User: An isoleucine on a strand of bacterial malonyl CoA-acyl carrier protein transacylase lies against both helices of an 87-residue minibinder. What surrounds it?

The target is: MLAYLFPGQGSQVRGMGGDLFDEFPDHVALADDILGYSIKKLCLQDPDQQLNQTQYTQPALYVVNALSYFKQLKMDGPRPDFVCGHSLGEYNALLAAKVFDFGTGLKLVKMRGELMSRVRDGGMTAVLGLTITEIQNLLHQHGLHSIFIANYNTHTQIVISGPQKDLNHACSIFRENTSASCIPLKVSGAFHSPYMSEAQQQFSEFLEEFQFHVPAVPVIANLNASPYHPAVIRTNLSAQITHTVKWTSIIDYLLTHKGITLKEIGPGQVLSGLLASIKAARISRESIKSASV

The starting binder is: MSEEELEKLKKELRDEIRDFADYLYDYFNDDDDDDDDGDDVNILNQAITILEQFLIMAKSATLEEIKAIFKAFRGYDSELRKFLKGF

Folding the sequences together gives this model.
């Protein structure tokens, strides 16, 4: 069995897409028309230093991921048995599952990026070396109710979101009470938290303008690490903005399928790195049973 | 004796990883938008996962493995610092 993994924000890099833009001129022309700017110029050159601003990052990754997938199909590449994507990348999984066409998906991602970019209060920080349970216990013990789990990236790489002052306070607590490390992310707001509730509400209204088809292949949702049910496509898309990206749970689900191959489709190797960490942690847990301690 | 050396090396490695994470925290918190050429975000996201992988490997390492992991980490630390300084 085969699963394709589509990367999200954090994987973008100047030069991404390469020759793909010349290979798919009709898709590029449609993208430029929807966006109102040259997607090729943004991705390859980024002359105005916009690629790391989420309202540009999200369409750019969507297009590059989509063209990468279409090239895979054009070269008679294997068809996936499962698809999933990290945050924005879930839209590429839905495209691959034929829930919507390329143009519709790009309109959704354009609006998603714009709405999320308007929420400027807060940030996100990666916490290394603690589990979700350990983080939640420390946050509860110290009354930090303003901090939320944004990403469950690996068993011990957890991204928290909230007001920047509170994130700094949480990190001080983690460093004083554990061996954890904290690394801030370069993002404009507290994504995947209740702080995005206005963006979620506005996006929910926008979603009513579109029709969605039954997934042609299982799409494993960030919201609950389960296949998309056709009846809740709009609900899942809007709720994803304010809820944890359960990436570890998705990968654990896929790895229950013996002999499954997981392949990252898109720029960079961020998801391949997370997969390696999840696999390494699973081996360590299995070895605990055989240890004579 | 070997067990004490192993736990000492594991602690030293975790302390050095924390120090490097603090360096990254300071570097990316003080970074101006004008200096951002798009690669910094990708490099930061890769570094986060690489540092976690060192922690995972160290947790179950033998004495010989921890020495190799420590050497690899110090190489990575040195190379990334040089890259971020722009040399």
């Amino acid at each position: 069995m085969l699963a394709y993994l589509f990367p999200g924000q954090g994987s973008q890099v100047r030069g991404m897409g390469g020759d793909l833009f010349d290979e798919f001129p009709d898709h590029v022309a449609l993208a430029d028309d929807i966006l109102g700017y040259s997607i090729k110029k943004l991705c390859l050159q980024d002359p105005d230093q916009q690629l790391n601003q989420t309202q540009y990052t999200q369409p750019a990754l969507y297009v590059v991921n989509a063209l990468s997938y279409f090239k895979q199909l054009k070269m008679d590449g294997p068809r996936p048995d499962f698809v999933c994507g990290h945050s924005l990348g879930e839209y590429n999984a839905l495209l691959a599952a034929k829930v919507f066409d390329f143009g519709t998906g790009l309109k959704l991602v354009k609006m998603r990026g714009e709405l999320m970019s308007r929420v400027r209060d807060g940030g996100m920080t990666a916490v290394l070396g603690l589990t979700i349970t350990e983080i939640q216990n420390l946050l509860h013990q110290h009354g930090l109710h303003s901090i939320f789990i944004a990403n469950y990236n690996t068993h011990t790489q957890i991204v928290i979101s909230g007001p920047q002052k509170d994130l700094n306070h949480a990190c001080s607590i983690f460093r004083e009470n554990t061996s954890a490390s904290c690394i801030p992310l370069k993002v404009s707001g507290a994504f995947h938290s209740p702080y995005m509730s206005e963006a979620q509400q506005q996006f929910s209204e926008f979603l009513e303008e579109f029709q969605f088809h039954v997934p042609a292949v299982p799409v494993i949702a960030n919201l609950n690490a389960s296949p998309y049910h056709p009846a809740v496509i709009r609900t899942n898309l809007s709720a994803q903005i304010t809820h944890t990206v359960k990436w570890t749970s998705i990968i654990d689900y896929l790895l229950t399928h013996k002999g499954i191959t997981l392949k990252e489709i898109g720029p960079g190797q961020v998801l391949s790195g997370l997969l390696a960490s999840i696999k390494a942690a699973r081996i360590s847990r299995e070895s605990i049973k055989s240890a004579s301690v | 004796m070997s067990e004490e050396e192993l736990e000492k090396l594991k602690k030293e490695l975790r302390d050095e990883i924390r120090d490097f994470a603090d360096y990254l925290y300071d570097y990316f918190n003080d970074d101006d938008d004008d200096d951002d050429d798009g690669d910094d975000v990708n490099i930061l996201n890769q570094a986060i996962t690489i540092l976690e992988q060192f922690l995972i490997m160290a947790k179950s390492a033998t004495l010989e493995e921890i020495k190799a992991i420590f050497k690899a980490f110090r190489g990575y630390d040195s190379e990334l610092r040089k890259f971020l300084k722009g040399f």

Advisor: That is target Ile183, covered by binder Ala21, Leu24, Leu44 and Ile48. The binder's first helix also reaches target Arg175, while its second meets a polar patch around target Thr154, Gln157 and Ser277. All structures and outcomes here are computed, not measured.

User: What do the binder substitutions G38E and L51F do?

Advisor: Loop residue Gly38 grazes target Gln12 and Asn52, and second-helix Leu51 skims target Leu128 and Ile183. The candidate ranks far lower than the start, with no reliable binding arrangement. Lost loop flexibility or crowding by phenylalanine could be responsible.

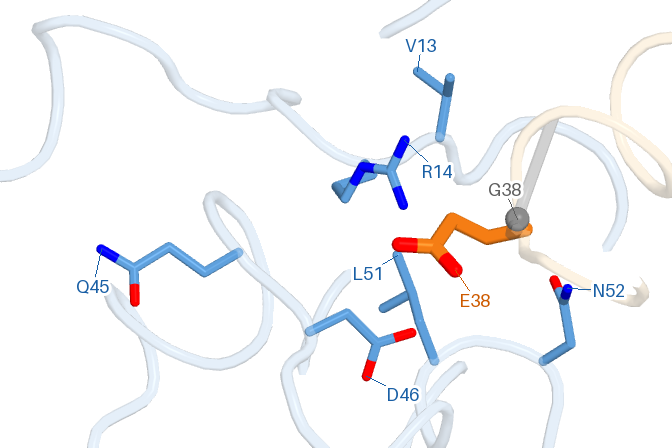
G38E is shown near target Val13, Arg14 and Asn52, with the old side chain gray, the new one orange and target residues blue. These views use one predicted model apiece and draw its polar contacts as dashes; only those that persist from model to model count as bonds in the text.

User: And R18W with L44Y?

Advisor: First-helix Arg18 hydrogen-bonds to the backbone of target Arg175 and Thr178, while second-helix Leu44 rests on target Ile183. Predicted binding is far worse, and no convincing complex forms. Tryptophan probably cannot reproduce those bonds, and tyrosine may be too bulky.

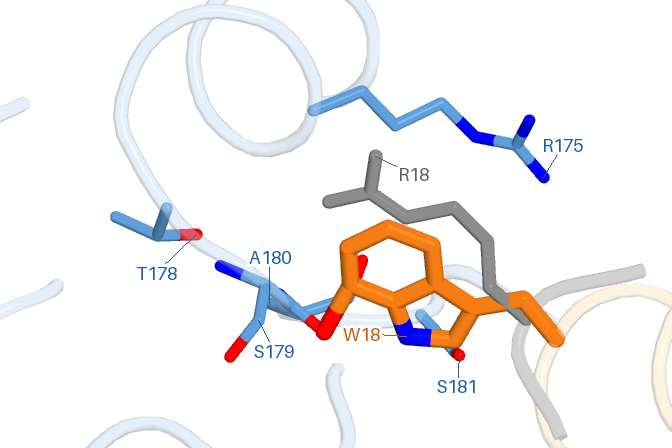
R18W appears beside target Arg175, Thr178 and Ser179.

User: How about I17A and N29T?

Advisor: In the first helix, Ile17 and Asn29 only brush target Ser181 and Pro184, respectively. This candidate ranks much lower. Thr29 settles against Pro184, while binder Glu52 trades its bond to target Ser277 for another. The contacts do not explain so large a drop.

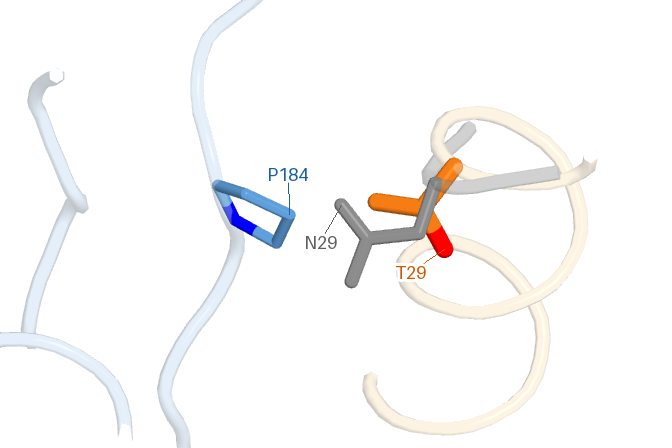
N29T is drawn with target Pro184.

User: What happens with D31E and T49L?

Advisor: Loop residue Asp31 has no lasting contact; second-helix Thr49 hydrogen-bonds to target Gln157 and touches Gly273. The ranking is essentially unchanged, so the start remains the current lead. Glu31 stays unengaged, and Leu49 meets target Val270, Gly273 and Leu274, perhaps offsetting the lost bond with hydrophobic contact.

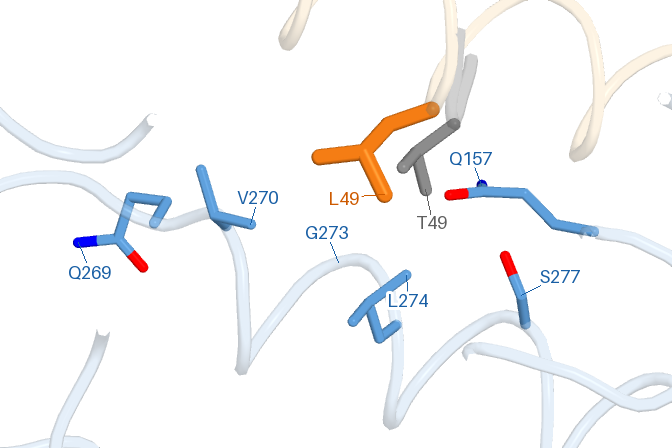
T49L is shown among target Gln157, Val270, Gly273 and Leu274.

User: And I48M with E52D?

Advisor: In the second helix, Ile48 lies against target Ala126, Gln157 and Ile183, and Glu52 hydrogen-bonds to target Thr154, Thr156, Gln157 and Ser277. The pair is predicted to bind worse. Met48 exchanges target Gln157 for Leu185, and the shorter Asp52 keeps only the threonine bonds. Losing both holds on Gln157 may be the cost.

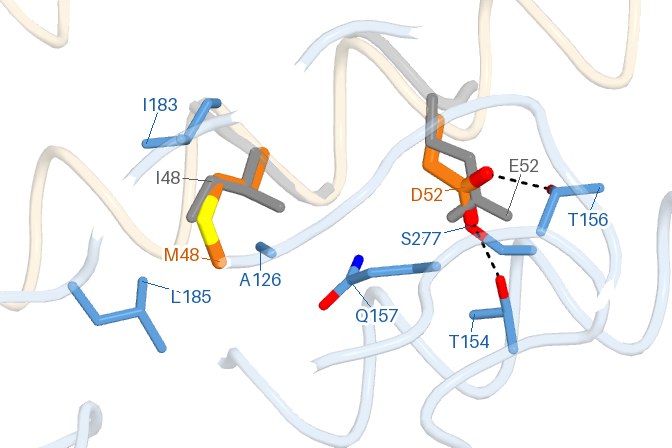
E52D and I48M appear with target Thr154, Thr156, Gln157 and Ile183.

User: What about E52N and Q53H?

Advisor: Glu52 makes those same bonds, and neighbouring Gln53 bonds to target Ser277 and the Gly273 backbone. This candidate ranks far higher and becomes the current lead. Binder Asn52 bonds to target Thr154 and Thr156, including the latter's backbone, and still touches Gln157. His53 keeps the Ser277 bond and leans on target Ala276. A neutral amide, able to donate and accept hydrogen bonds, may suit this patch better than an acid, though either substitution could drive the gain.

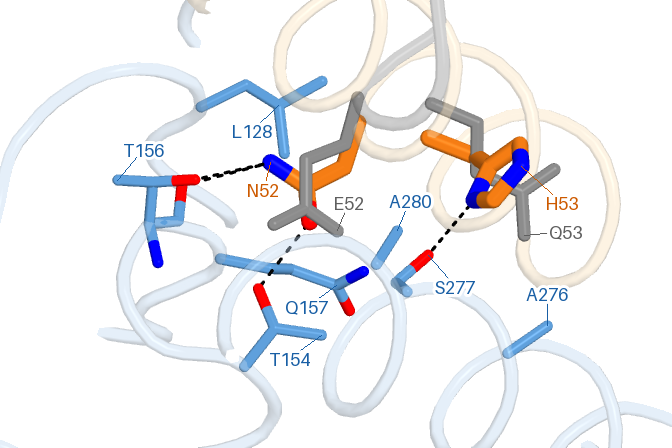
E52N and Q53H are shown with target Thr154, Thr156, Ala276 and Ser277.

User: From there, what do V41A and N45E do?

Advisor: Early in the second helix, Val41 touches target Asn52, and Asn45 touches target Gly10. Predicted binding is about the same, and neither substitution is kept. Ala41 makes only glancing contacts while Glu45 adds target Val270, possibly an even trade.

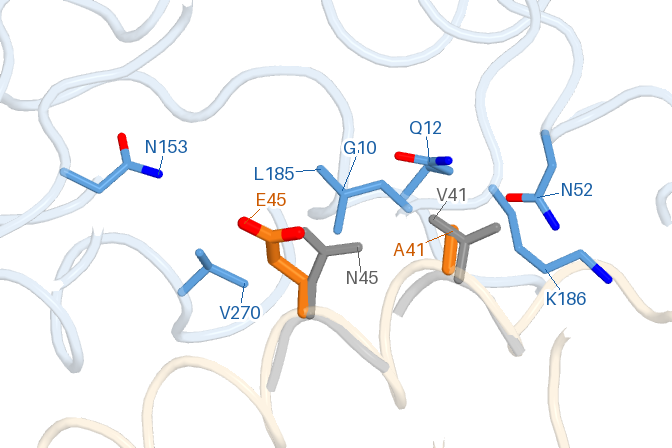
V41A and N45E appear near target Gly10, Asn52 and Val270.

User: And A21E with Y25W?

Advisor: First-helix Ala21 and Tyr25 lie on target Ile183 and Pro184, respectively. The candidate ranks far lower and has no dependable placement. A charge against hydrophobic Ile183 is plausibly costly, but the larger ring could also interfere.

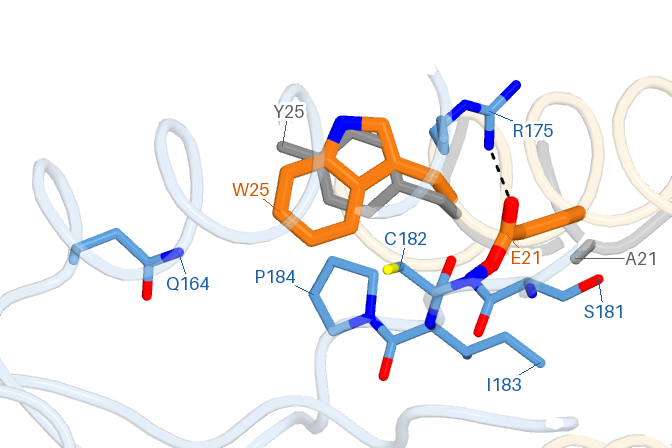
A21E and Y25W are drawn beside target Ile183 and Pro184.

User: How do R14K and L55M fare?

Advisor: Binder Arg14, in the first helix, hydrogen-bonds to target Ser179; Leu55, in the second, touches target Leu128. The ranking hardly moves, and the current lead stays. Both replacements keep their partners, although Lys14 loses the hydrogen bond, suggesting that it contributes little.

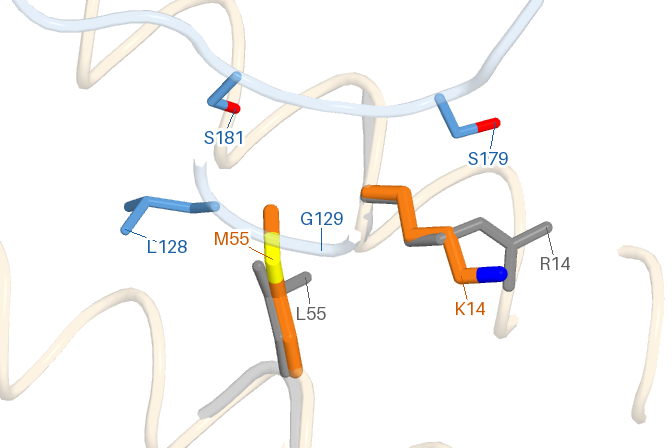
L55M and R14K are shown with target Leu128 and Ser179.

User: What about G38A and N52F?

Advisor: The Gly38 backbone now bonds to target Asn52, while the binder's own Asn52 bonds to target Thr154 and Thr156. This pair is predicted to bind far worse, without a trustworthy complex. Phenylalanine's side chain cannot make those bonds, a likely penalty, and alanine may also restrict the loop.

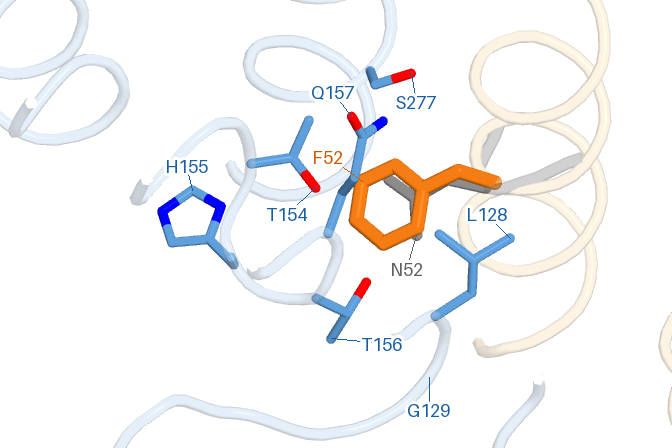
N52F is overlaid on the earlier design's pose near target Thr154, Thr156 and Gln157.

User: And N29F with K59E?

Advisor: Neither Asn29 nor Lys59, late in the first and second helices, contacts the target consistently. The candidate ranks higher, and both substitutions join the current lead. Phe29 lies along target Pro184, Leu185 and Lys186, Glu59 hydrogen-bonds to target His155, and binder Ile56 gains contact with target Thr154 and His155. Widening the interface probably helps, though each substitution's share is unknown.

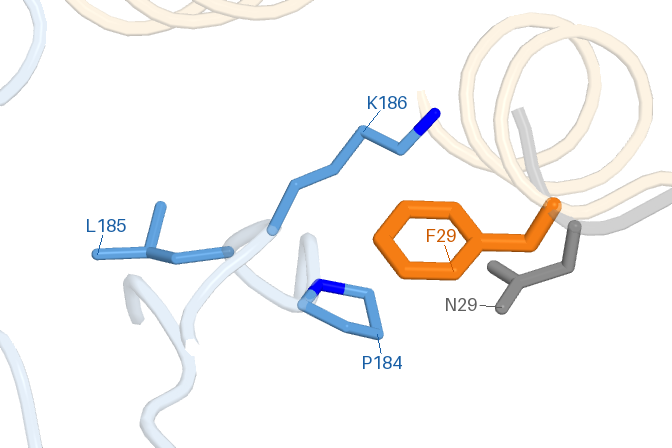
N29F appears with target Pro184, Leu185 and Lys186.

User: What follows from D36Y and H53L?

Advisor: Loop residue Asp36 grazes target Gln49; His53 touches target Ala276 and bonds to Ser277. The result ranks much lower. Tyr36 reaches target Lys186, but Leu53 makes only faint contacts, and binder Ile56 and Glu59 lose target His155. Removing the Ser277 bond may loosen this end of the helix.

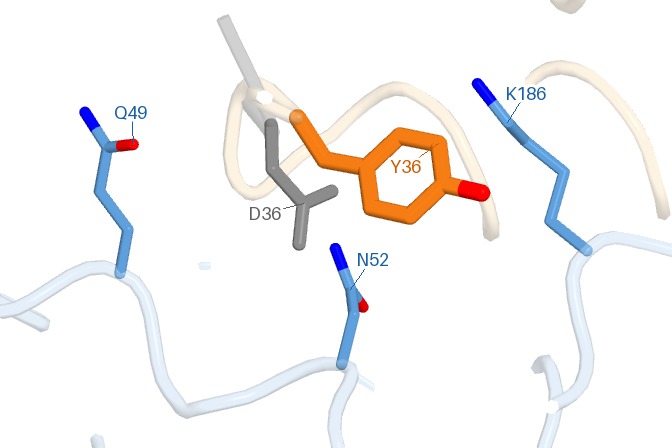
D36Y is drawn with target Gln49, Asn52 and Lys186.

User: And A21V with E59L?

Advisor: Ala21 sits on target Ile183, and Glu59 bonds to target His155. Binding is predicted to be worse. Val21 adds target Ser181, but Leu59 finds no steady partner, and binder Ile56 slips from target Thr154 and His155. Those losses may explain it, although valine's bulk could contribute.

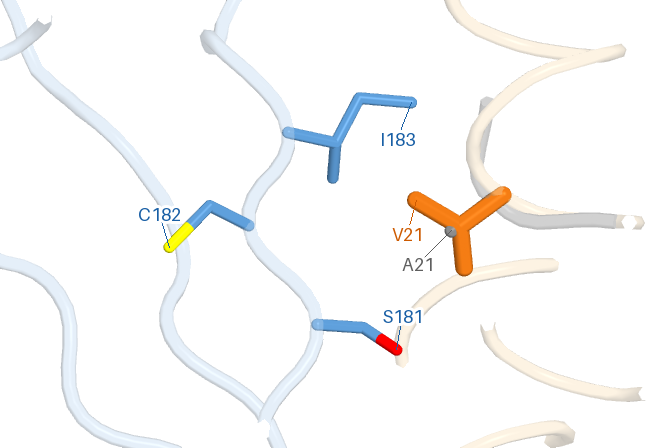
A21V is shown beside target Ser181, Cys182 and Ile183.

User: How about R18T and D40E?

Advisor: Arg18 bonds to the backbone of target Arg175, Thr178 and Ala180, despite Arg175's like charge. Second-helix Asp40 forms a salt bridge with target Lys186. The candidate ranks far lower, and its position on the target is uncertain. Threonine is probably too short to span those backbone groups, though the longer acid may matter too.

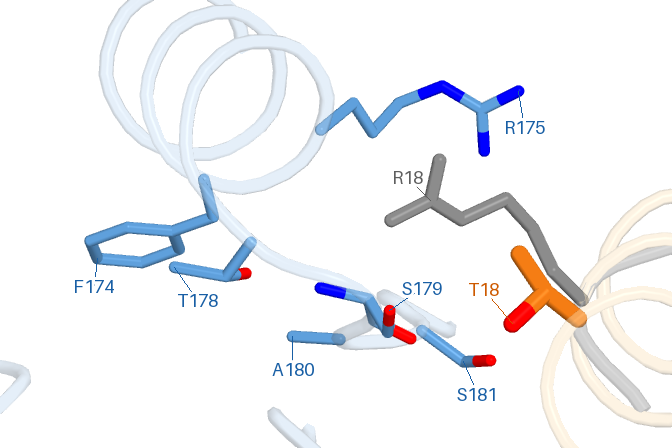
R18T is overlaid on the earlier design's pose beside target Arg175, Thr178 and Ala180.

User: What do R14S and H53I do?

Advisor: Binder Arg14 rests on target Ser179, while His53 engages target Ala276 and Ser277. Predicted binding is far worse. Ser14 scarcely reaches Ser179, and Ile53 touches Ser277 without bonding. As with leucine, this suggests position 53 needs a hydrogen-bonding side chain, although neither replacement occurs alone.

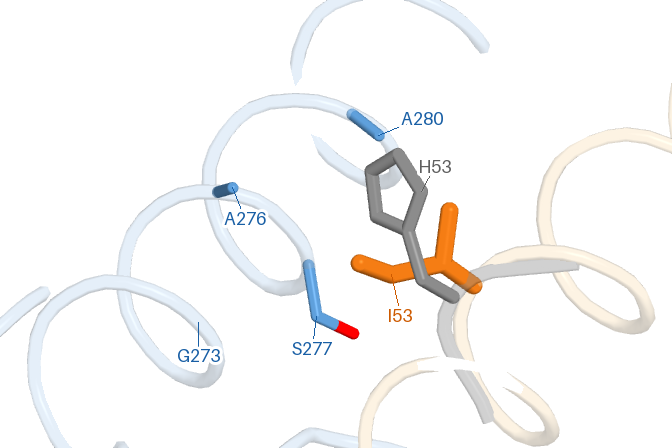
H53I appears near target Ala276, Ser277 and Ala280.

User: And F29W with H53R?

Advisor: Phe29 covers target Pro184 through Lys186, and His53 again meets target Ala276 and Ser277. This candidate ranks about level with the current lead and is not adopted. Trp29 keeps that coverage and bonds to the Pro184 backbone; Arg53 bonds to target Ser277 and the Gly273 backbone. Both seem to preserve their predecessors' roles.

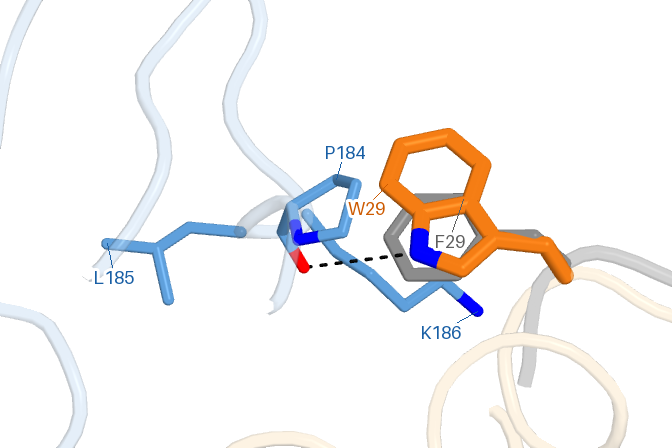
F29W is shown with target Pro184, Leu185 and Lys186.

User: Which design is best overall, and what does this target want?

Advisor: The design carrying N29F, E52N, Q53H and K59E ranks far higher than the start, with a confidently predicted interface.

Its sequence is: MSEEELEKLKKELRDEIRDFADYLYDYFFDDDDDDDDGDDVNILNQAITILNHFLIMAESATLEEIKAIFKAFRGYDSELRKFLKGF

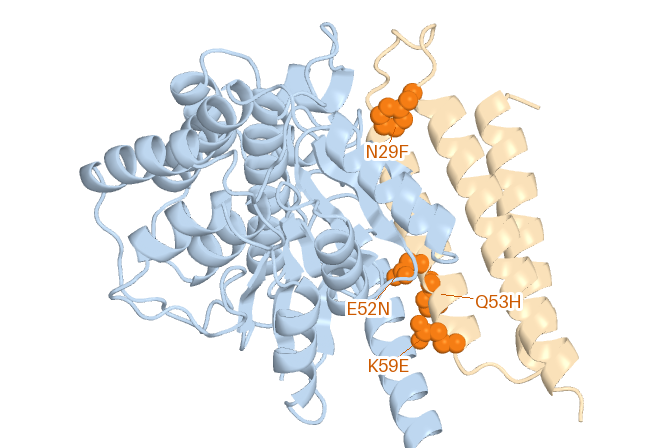
The whole complex shows the target in pale blue, the binder in pale orange and the substituted side chains as orange spheres.

The predictions favor a hydrophobic centre over target Ile183, formed by small Ala21 and aliphatic Leu44 and Ile48, with polar anchors around it. On the binder's first helix, they favor arginine at 18 to reach the target backbone around Thr178, and an aromatic ring at 29 along target Pro184 through Lys186. On the second, they favor asparagine at 52 for target Thr154 and Thr156, a hydrogen-bonding residue such as histidine or arginine at 53 for target Ser277, and glutamate at 59 for target His155.

They disfavor tryptophan or threonine at binder position 18, charge or added bulk at 21, phenylalanine or aspartate at 52, aliphatic side chains at 53 or 59, and replacing Gly38. Because the substitutions all come in pairs, each single-position preference remains an inference.